The target is an NfeD-like C-terminal domain-containing protein from Bacteroidota.

Target sequence: MESRIVNDFKGWSGDTIFELQNGQIWKQDKYKYKYFYAHRPKATIVKVGSKYVLTVKGKSIRVKKIK

Starting antibody Fv, with heavy (H:) and light (L:) chains each numbered sequentially: VH: EVQLVESGGGLIQPGGSLRLSCAASGFTVEDENLSWVRQAPGKGLEWVSVIYDTGLILYADSVKGRFTISRDNSKNTLYLQMSSLRAEDTAVYYCAREEGTAFGYWGQGTMVTVSS VL: DIQMTQSPFTLSASVGDRVTITCRASQSISDLLNWYQQKPGKAPKLLIYAASKLQSGVPSRFSGSESGTDFTLTISSLQPEDFATYYCQQSDSLPWTFGQGTKVEIK

Predicted complex (target, then binder):
């Protein structure tokens, strides 16, 4: 699945919510911090094993769908 | 102290297979983003593959379908299984650990030569 | 794929010289540009990350800057241990790509 994040993106800080242009909302599902800036970047979400992984600009984090 | 030590390089004929190992110490391989980066003799650097702490795996187009990256968490070791080797795969192969947005840690490299 | 064009390919310089190496990205990569030093027979060593941030343990004579898609590594006063090959690398999008390298040689 591929969609753009709807706003300015600054990485993730432990509890980050990812709102996508396609209406889906995902939440960071692992306690990690990574800071980088991108304006409305493409996000790819794929299933890896039993978990979902969001990738933005070659940087990935485990996520779960909340809406 | 973070250390990465590659091994398993050697001379192999075209079409052959070889498995590279990267033994890690000072960190847990499962917790980090680890890549293979290669350098042909006298040439620049080329990213080959990554395994993320998330388990996500990605490959450069030049090696897709021929190379498989993996890790064995019980041995704290990263692997690159290479098959269908070609002359253009001849290179020093480095394992590298991501630090922030850069490759902050590198092993010493292991040489792979693919020649008749 | 993002192409990184590095110049010059080879640079001859003397100890004490100010050395400037440039790298151009084929598209915007924000500040996601890293610089590495490589000596013969050795692995690359990270010098600069995020275009301008100095890696721990790297001497302050090394600096990085950016203007649009043009990135510059500067060595303010070249030392004997700085004769090496330098690579830029973008970390904006996969595949990660490197410049072709700049070999800094003794004049």
């Amino acid at each position: 699945m591929e969609s753009r994040i709807v706003n300015d993106f600054k990485g993730w800080s432990g509890d980050t919510i990812f709102e996508l242009q396609n209406g889906q909302i995902w939440k960071q599902d692992k306690y990690k911090y990574k800071y980088f800036y991108a304006h409305r970047p493409k996000a790819t979400i794929v299933k890896v094993g039993s978990k979902y992984v969001l990738t933005v600009k070659g940087k990935s984090i485990r996520v779960k769908k909340i809406k | 102290e973070v250390q990465l030590v590659e091994s398993g390089g050697g001379l192999i004929q075209p079409g052959g297979s070889l498995r590279l190992s990267c033994a890690a110490s000072g960190f847990t391989v499962e917790d980090e983003n680890l890549s293979w980066v290669r350098q042909a003799p006298g040439k620049g650097l080329e990213w080959v593959s990554v395994i993320y702490d998330t388990g996500l795996i990605l490959y450069a187009d030049s090696v897709k379908g021929r190379f498989t990256i993996s890790r064995d968490n019980s041995k704290n070791t990263l692997y690159l299984q290479m098959s269908s080797l070609r002359a253009e795969d001849t290179a020093v192969y480095y394992c590298a650990r991501e630090e922030g947005t850069a490759f902050g840690y590198w092993g010493q490299g292991t040489m792979v030569t693919v020649s008749s | 794929d993002i192409q990184m064009t590095q110049s010059p390919f080879t640079l001859s310089a003397s100890v004490g010289d100010r050395v400037t190496i440039t790298c151009r990205a084929s598209q915007s990569i924000s500040d996601l540009l890293n610089w590495y030093q490589q000596k013969p027979g050795k692995a690359p060593k990270l010098l600069i990350y995020a275009a301008s941030k100095l890696q721990s343990g790297v001497p302050s004579r090394f600096s990085g800057s950016e203007s649009g898609t043009d990135f510059t590594l500067t060595i303010s006063s070249l030392q004997p241990e700085d004769f090496a090959t330098y690579y830029c690398q973008q970390s904006d999008s996969l595949p990660w790509t490197f410049g072709q390298g700049t070999k800094v040689e003794i004049k």

Every structure and every change in binding described here is computed, not measured.

Does the variant with S to Q at position L:91 and D to I at position L:92 enhance predicted binding? The serine's backbone hydrogen-bonds to target K59, and the aspartate lies against target K57 in a salt bridge.

No, it reduces predicted binding, and the starting design remains the current lead. The variant cannot be placed reliably on the target. Isoleucine has no charge to pair with lysine, which is a plausible cost, but the effects of the two edits cannot be separated here.

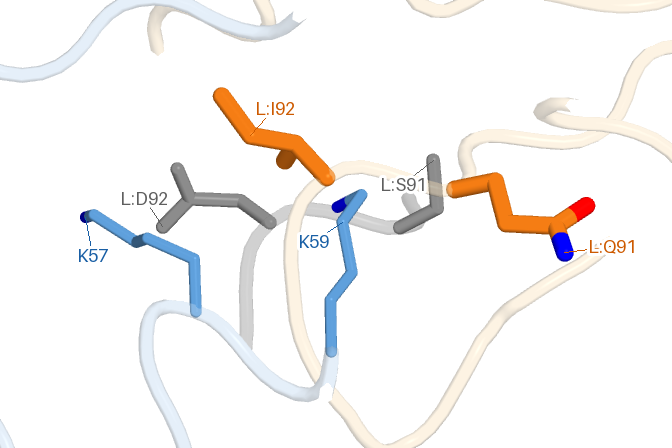
S to Q at position L:91 and D to I at position L:92, with old side chains in gray, new ones in orange, and target K57 and K59 in blue. In every panel, a dashed line is a polar contact in that particular model; the text counts only contacts that most of the models share.

What is the binding outcome of D to S at position H:31, where the backbone hydrogen-bonds to target K32?

Impaired binding is predicted, so the aspartate stays. No dependable binding arrangement emerges. Serine could make the same backbone bond, so that contact does not explain the result, though losing a negative charge may weaken attraction to this lysine-rich surface.

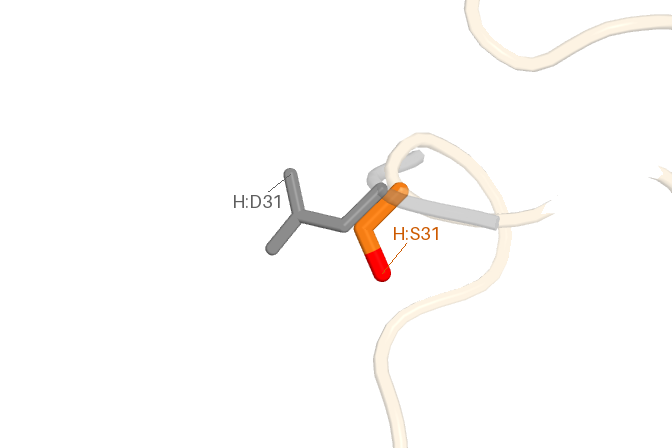
A close view of D to S at position H:31.

Does N to E at position H:33, where the asparagine makes no lasting contact with the target, reduce binding?

No, it increases predicted binding, and this variant becomes the current lead. The glutamate forms a salt bridge with target K32, while H:T101 gains contact with target F36. A longer, negatively charged side chain probably engages a lysine that asparagine cannot hold.

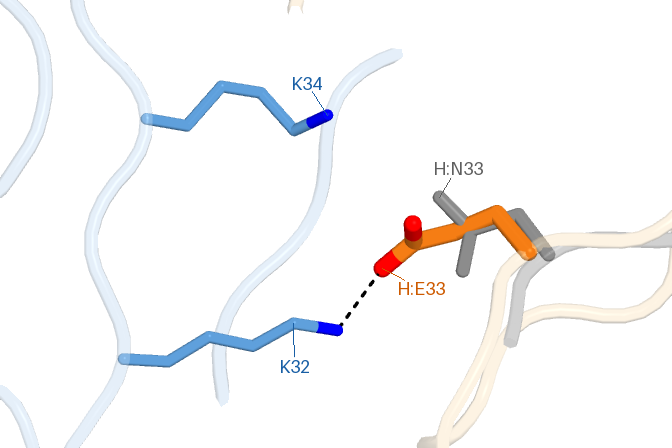
N to E at position H:33, with target K32 and K34.

Briefly, what does T to N at position H:101 do to binding? The threonine rests against target F36 and K59.

It greatly impairs predicted binding, and the current lead keeps its threonine. The modelled complex is too uncertain to show new contacts. In these surroundings, threonine's compact, partly nonpolar side chain may fit better than an amide.

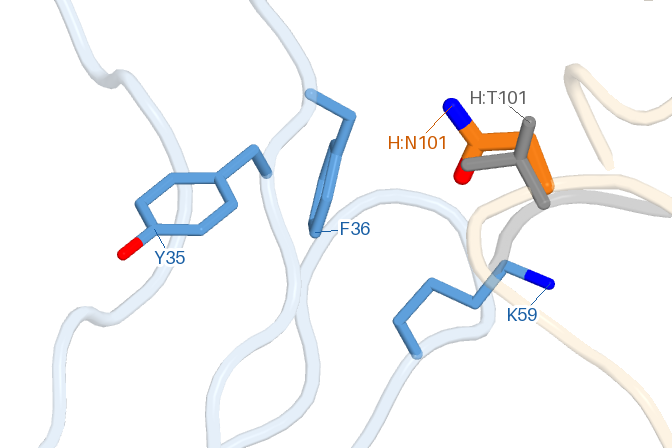
T to N at position H:101, with target Y35, F36 and K59.

Does the variant with Y to F at position H:52 enhance binding? The tyrosine lies against target G58 and S60 and hydrogen-bonds to the G58 backbone.

No, it reduces predicted binding and is set aside. Phenylalanine still touches both residues, but the hydrogen bond is gone. Since the edit removes only a hydroxyl, that polar link is the likely difference.

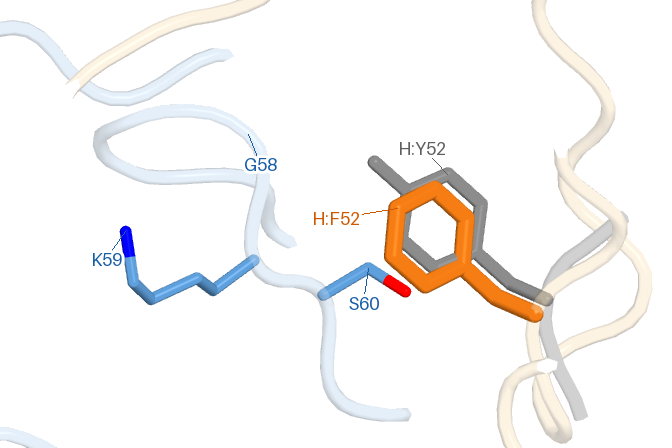
Y to F at position H:52, with target G58, K59 and S60.

What is the binding outcome of combining Y to H at position H:52, T to N at position H:101, L to R at position L:32 and W to Y at position L:96? Beforehand, H:Y52 bonds to target G58 and touches S60, H:T101 meets target F36 and K59, L:L32 leans on target K57, and L:W96 covers target G58.

Improved binding is predicted, and all four edits enter the current lead. H:H52 only grazes target G58, K59 and S60. H:N101 touches target K34 and hydrogen-bonds to target K59 and the Y35 backbone. L:R32 also bonds to that backbone while lying against target Y35 and F36, and L:Y96 contacts target K59.

The new bonds around target Y35 may help, although no single edit can be credited. The asparagine that is so costly alone now belongs to a favored combination, which suggests that its value depends on its neighbors.

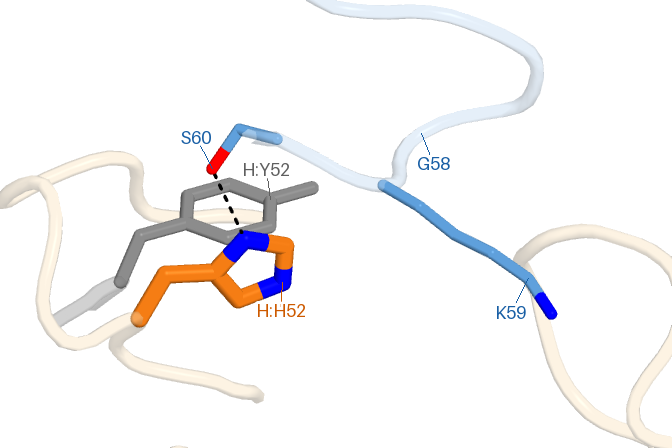
Y to H at position H:52, with target G58, K59 and S60.

Does S to Y at position L:30, where the serine just brushes target Y37, reduce binding?

No, it increases computed binding, and the edit is carried forward. The new tyrosine settles against target Y37. Its large ring probably spans a gap that serine leaves open, bringing aromatic surfaces together.

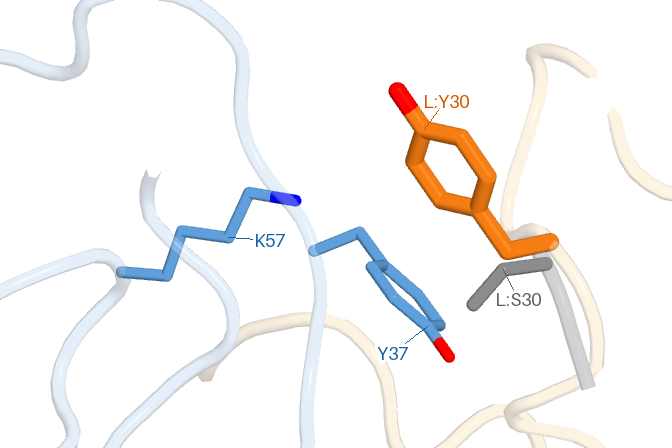
S to Y at position L:30, with target Y37 and K57.

Briefly, how does binding respond to L to M at position H:58, N to R at position H:101, S to F at position L:91 and S to A at position L:93? In the current lead, H:L58 touches target G58, H:N101 bonds to target Y35 and K59, the L:S91 backbone bonds to target K59, and L:S93 touches target K57.

Together they greatly impair predicted binding, and none is kept. H:M58 and L:A93 retain the old contacts, while L:F91 keeps its backbone bond and adds contact with target K34. H:R101 gives up the asparagine's bonds, instead bonding to target Y33 and lying against Y33 and Y35.

Elsewhere, the H:G100 backbone switches from target K34 to Y35, L:R32 loses its bond to target Y35, and H:D31 gains a salt bridge to target K30 and a backbone bond to K32. The bulkier residues may displace a better hydrogen-bond network, though the blame cannot be assigned to one edit.

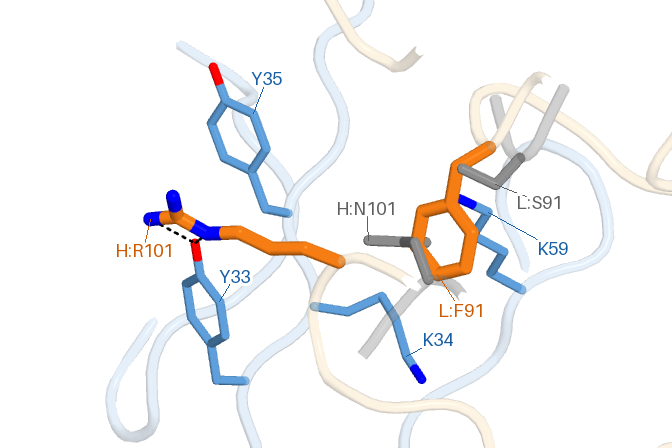
N to R at position H:101 and S to F at position L:91, with target Y33, K34, Y35 and K59.

Does the variant with E to Y at position H:98 enhance binding? The glutamate forms a salt bridge with target K34.

No, it sharply reduces predicted binding, so the glutamate stays. The antibody has no well-defined placement on the target. Replacing an acid with a bulky neutral ring probably deprives target K34 of an important partner and may also crowd the site.

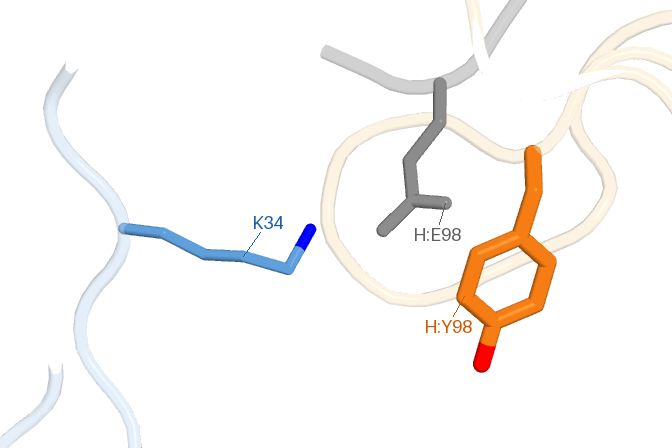
E to Y at position H:98, with target K34.

What is the binding outcome of H to F at position H:52? As modelled in the current lead, the histidine hydrogen-bonds to the backbone of target G58.

Severely impaired binding is predicted, and histidine is retained. Phenylalanine rests on target K59 without that bond, and H:D53 gains contact with target K30. Phenylalanine has now fared worse than both tyrosine and histidine here, suggesting that this position needs a ring able to hydrogen-bond.

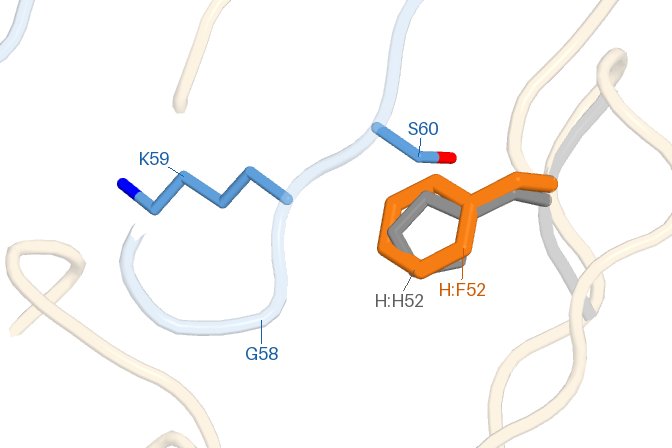
H to F at position H:52, with target G58, K59 and S60.

Does N to Y at position H:101 reduce binding? The asparagine hydrogen-bonds to target K59 and to the backbone of target Y35.

Yes, it reduces predicted binding by a wide margin, and the current lead stands. Tyrosine lies against target Y33 and makes neither bond. H:G100 again switches from target K34 to Y35, H:D31 again engages target K30 and K32, and L:S93 loses touch with target K57. The resemblance to the H:R101 variant suggests that a large side chain here is enough to shift the interface unfavorably.

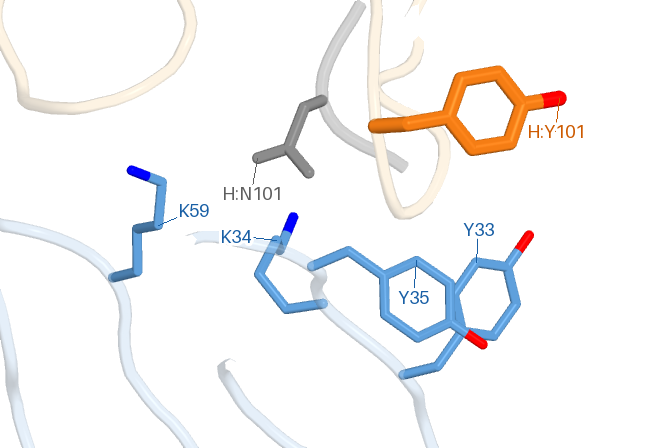
N to Y at position H:101, with target Y33, K34, Y35 and K59.

Briefly, what does S to Q at position L:91 do to binding on its own? The serine bonds to target K59 through its backbone.

It impairs predicted binding and is dropped. Glutamine keeps the backbone bond, but H:N101 loses its bond to target K59 and H:L58 leaves target G58. L:R32 trades the target Y35 backbone for that of Y37 and comes close to target K57, another positive charge. The longer side chain seems to do its harm by unsettling other contacts.

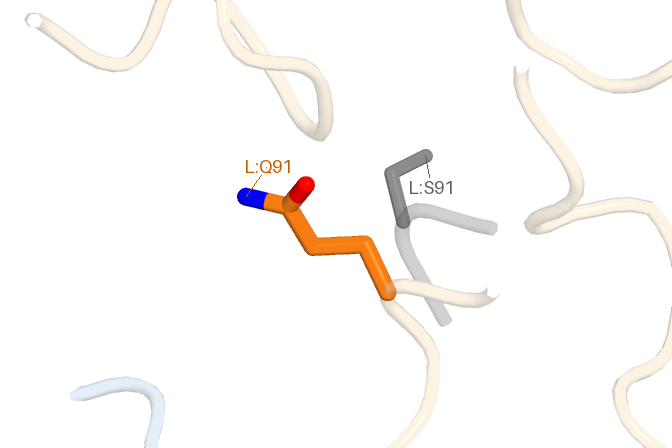
A close view of S to Q at position L:91.

Does the variant with L to V at position H:58, where leucine sits against target G58, enhance binding?

No, it reduces computed binding, and leucine stays. Valine hardly reaches target G58. Glycine has no side chain to meet a partner halfway, so leucine's extra length probably matters.

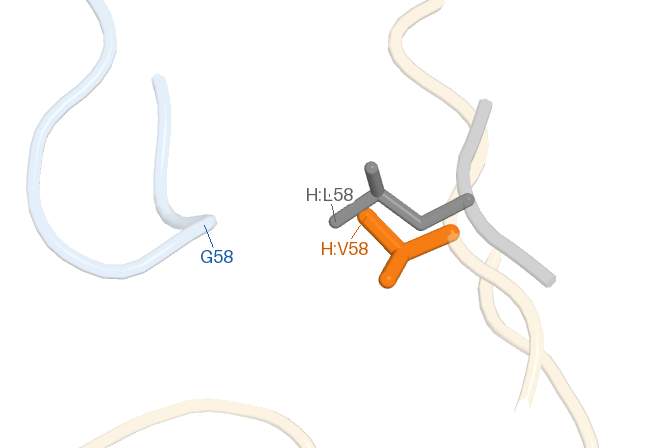
L to V at position H:58, with target G58.

What is the binding outcome of L to Y at position H:56 together with L to H at position L:94? H:L56 touches target T55 and S60, while L:L94 touches target G58 and shares a backbone-to-backbone hydrogen bond with target K57.

Improved binding is predicted, and both edits join the current lead. H:Y56 covers target G58 as well as T55 and S60, and L:H94 preserves the leucine's contacts. The tyrosine's broader coverage is a plausible source of the gain, but neither edit is tested alone.

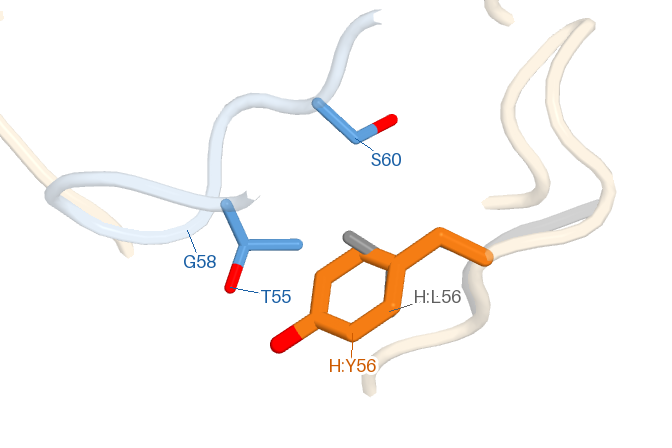
L to Y at position H:56, with target T55, G58 and S60.

Does S to N at position L:91, whose backbone hydrogen-bonds to target K59, reduce binding?

Yes, it reduces predicted binding, and serine remains. The backbone bond survives, but H:N101 loses its bond to target K59, just as with glutamine. Even a modest increase in size here appears to disturb how that lysine is held.

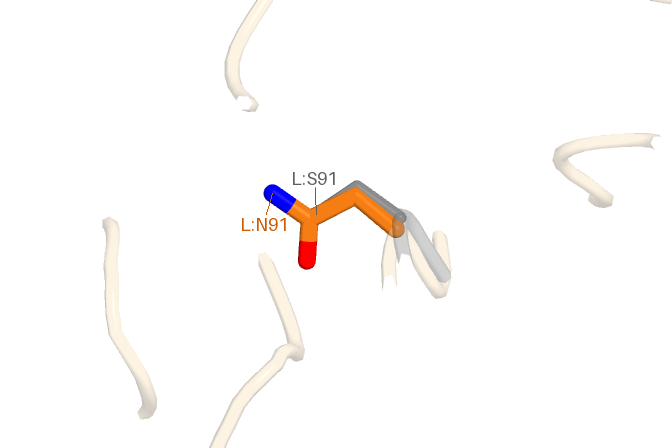
A close view of S to N at position L:91.

Which design comes out best overall?

It is the current lead, carrying H:E33, H:H52, H:Y56, H:N101, L:Y30, L:R32, L:H94 and L:Y96. It is predicted to bind far better than the starting design, and its interface is modelled with confidence.

Final sequences: VH: EVQLVESGGGLIQPGGSLRLSCAASGFTVEDEELSWVRQAPGKGLEWVSVIHDTGYILYADSVKGRFTISRDNSKNTLYLQMSSLRAEDTAVYYCAREEGNAFGYWGQGTMVTVSS VL: DIQMTQSPFTLSASVGDRVTITCRASQSIYDRLNWYQQKPGKAPKLLIYAASKLQSGVPSRFSGSESGTDFTLTISSLQPEDFATYYCQQSDSHPYTFGQGTKVEIK

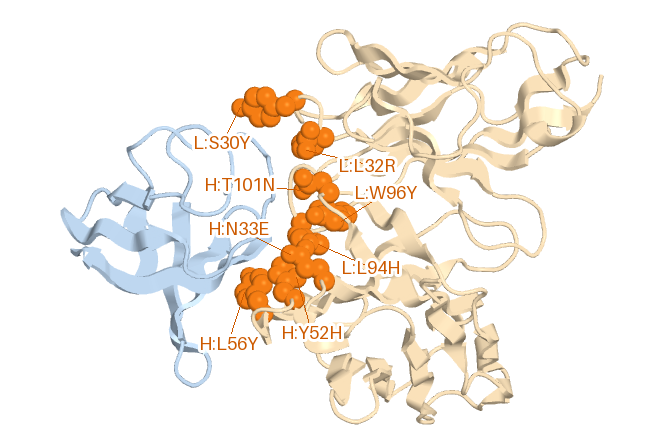
The whole final complex, with the target in pale blue, the binder in pale orange, and side chains that differ from the start as orange spheres.

What does this target want from a binder?

The predictions favor acids facing its lysines: H:E33 with target K32 and K34, H:D53 with target K30 and K32, H:E98 with target K34, and L:D92 with target K57. They also favor hydrogen-bond partners for the target Y35 backbone, supplied by H:N101 and L:R32, with the asparagine favored only as part of a combination.

Around target G58 and S60, the preferred design has a polar ring at H:52, a hydrogen-bonding threonine at H:54, a broad tyrosine at H:56 and leucine's reach at H:58. An aromatic ring at L:30 suits target Y37, and a small serine at L:91 suits the bonds around target K59.

The predictions argue against removing the acids at H:31 or H:98, placing phenylalanine at H:52, shortening H:58, or enlarging H:101 or L:91 beyond asparagine and serine respectively. They favor added bulk where it extends contact while leaving the surrounding hydrogen bonds in place.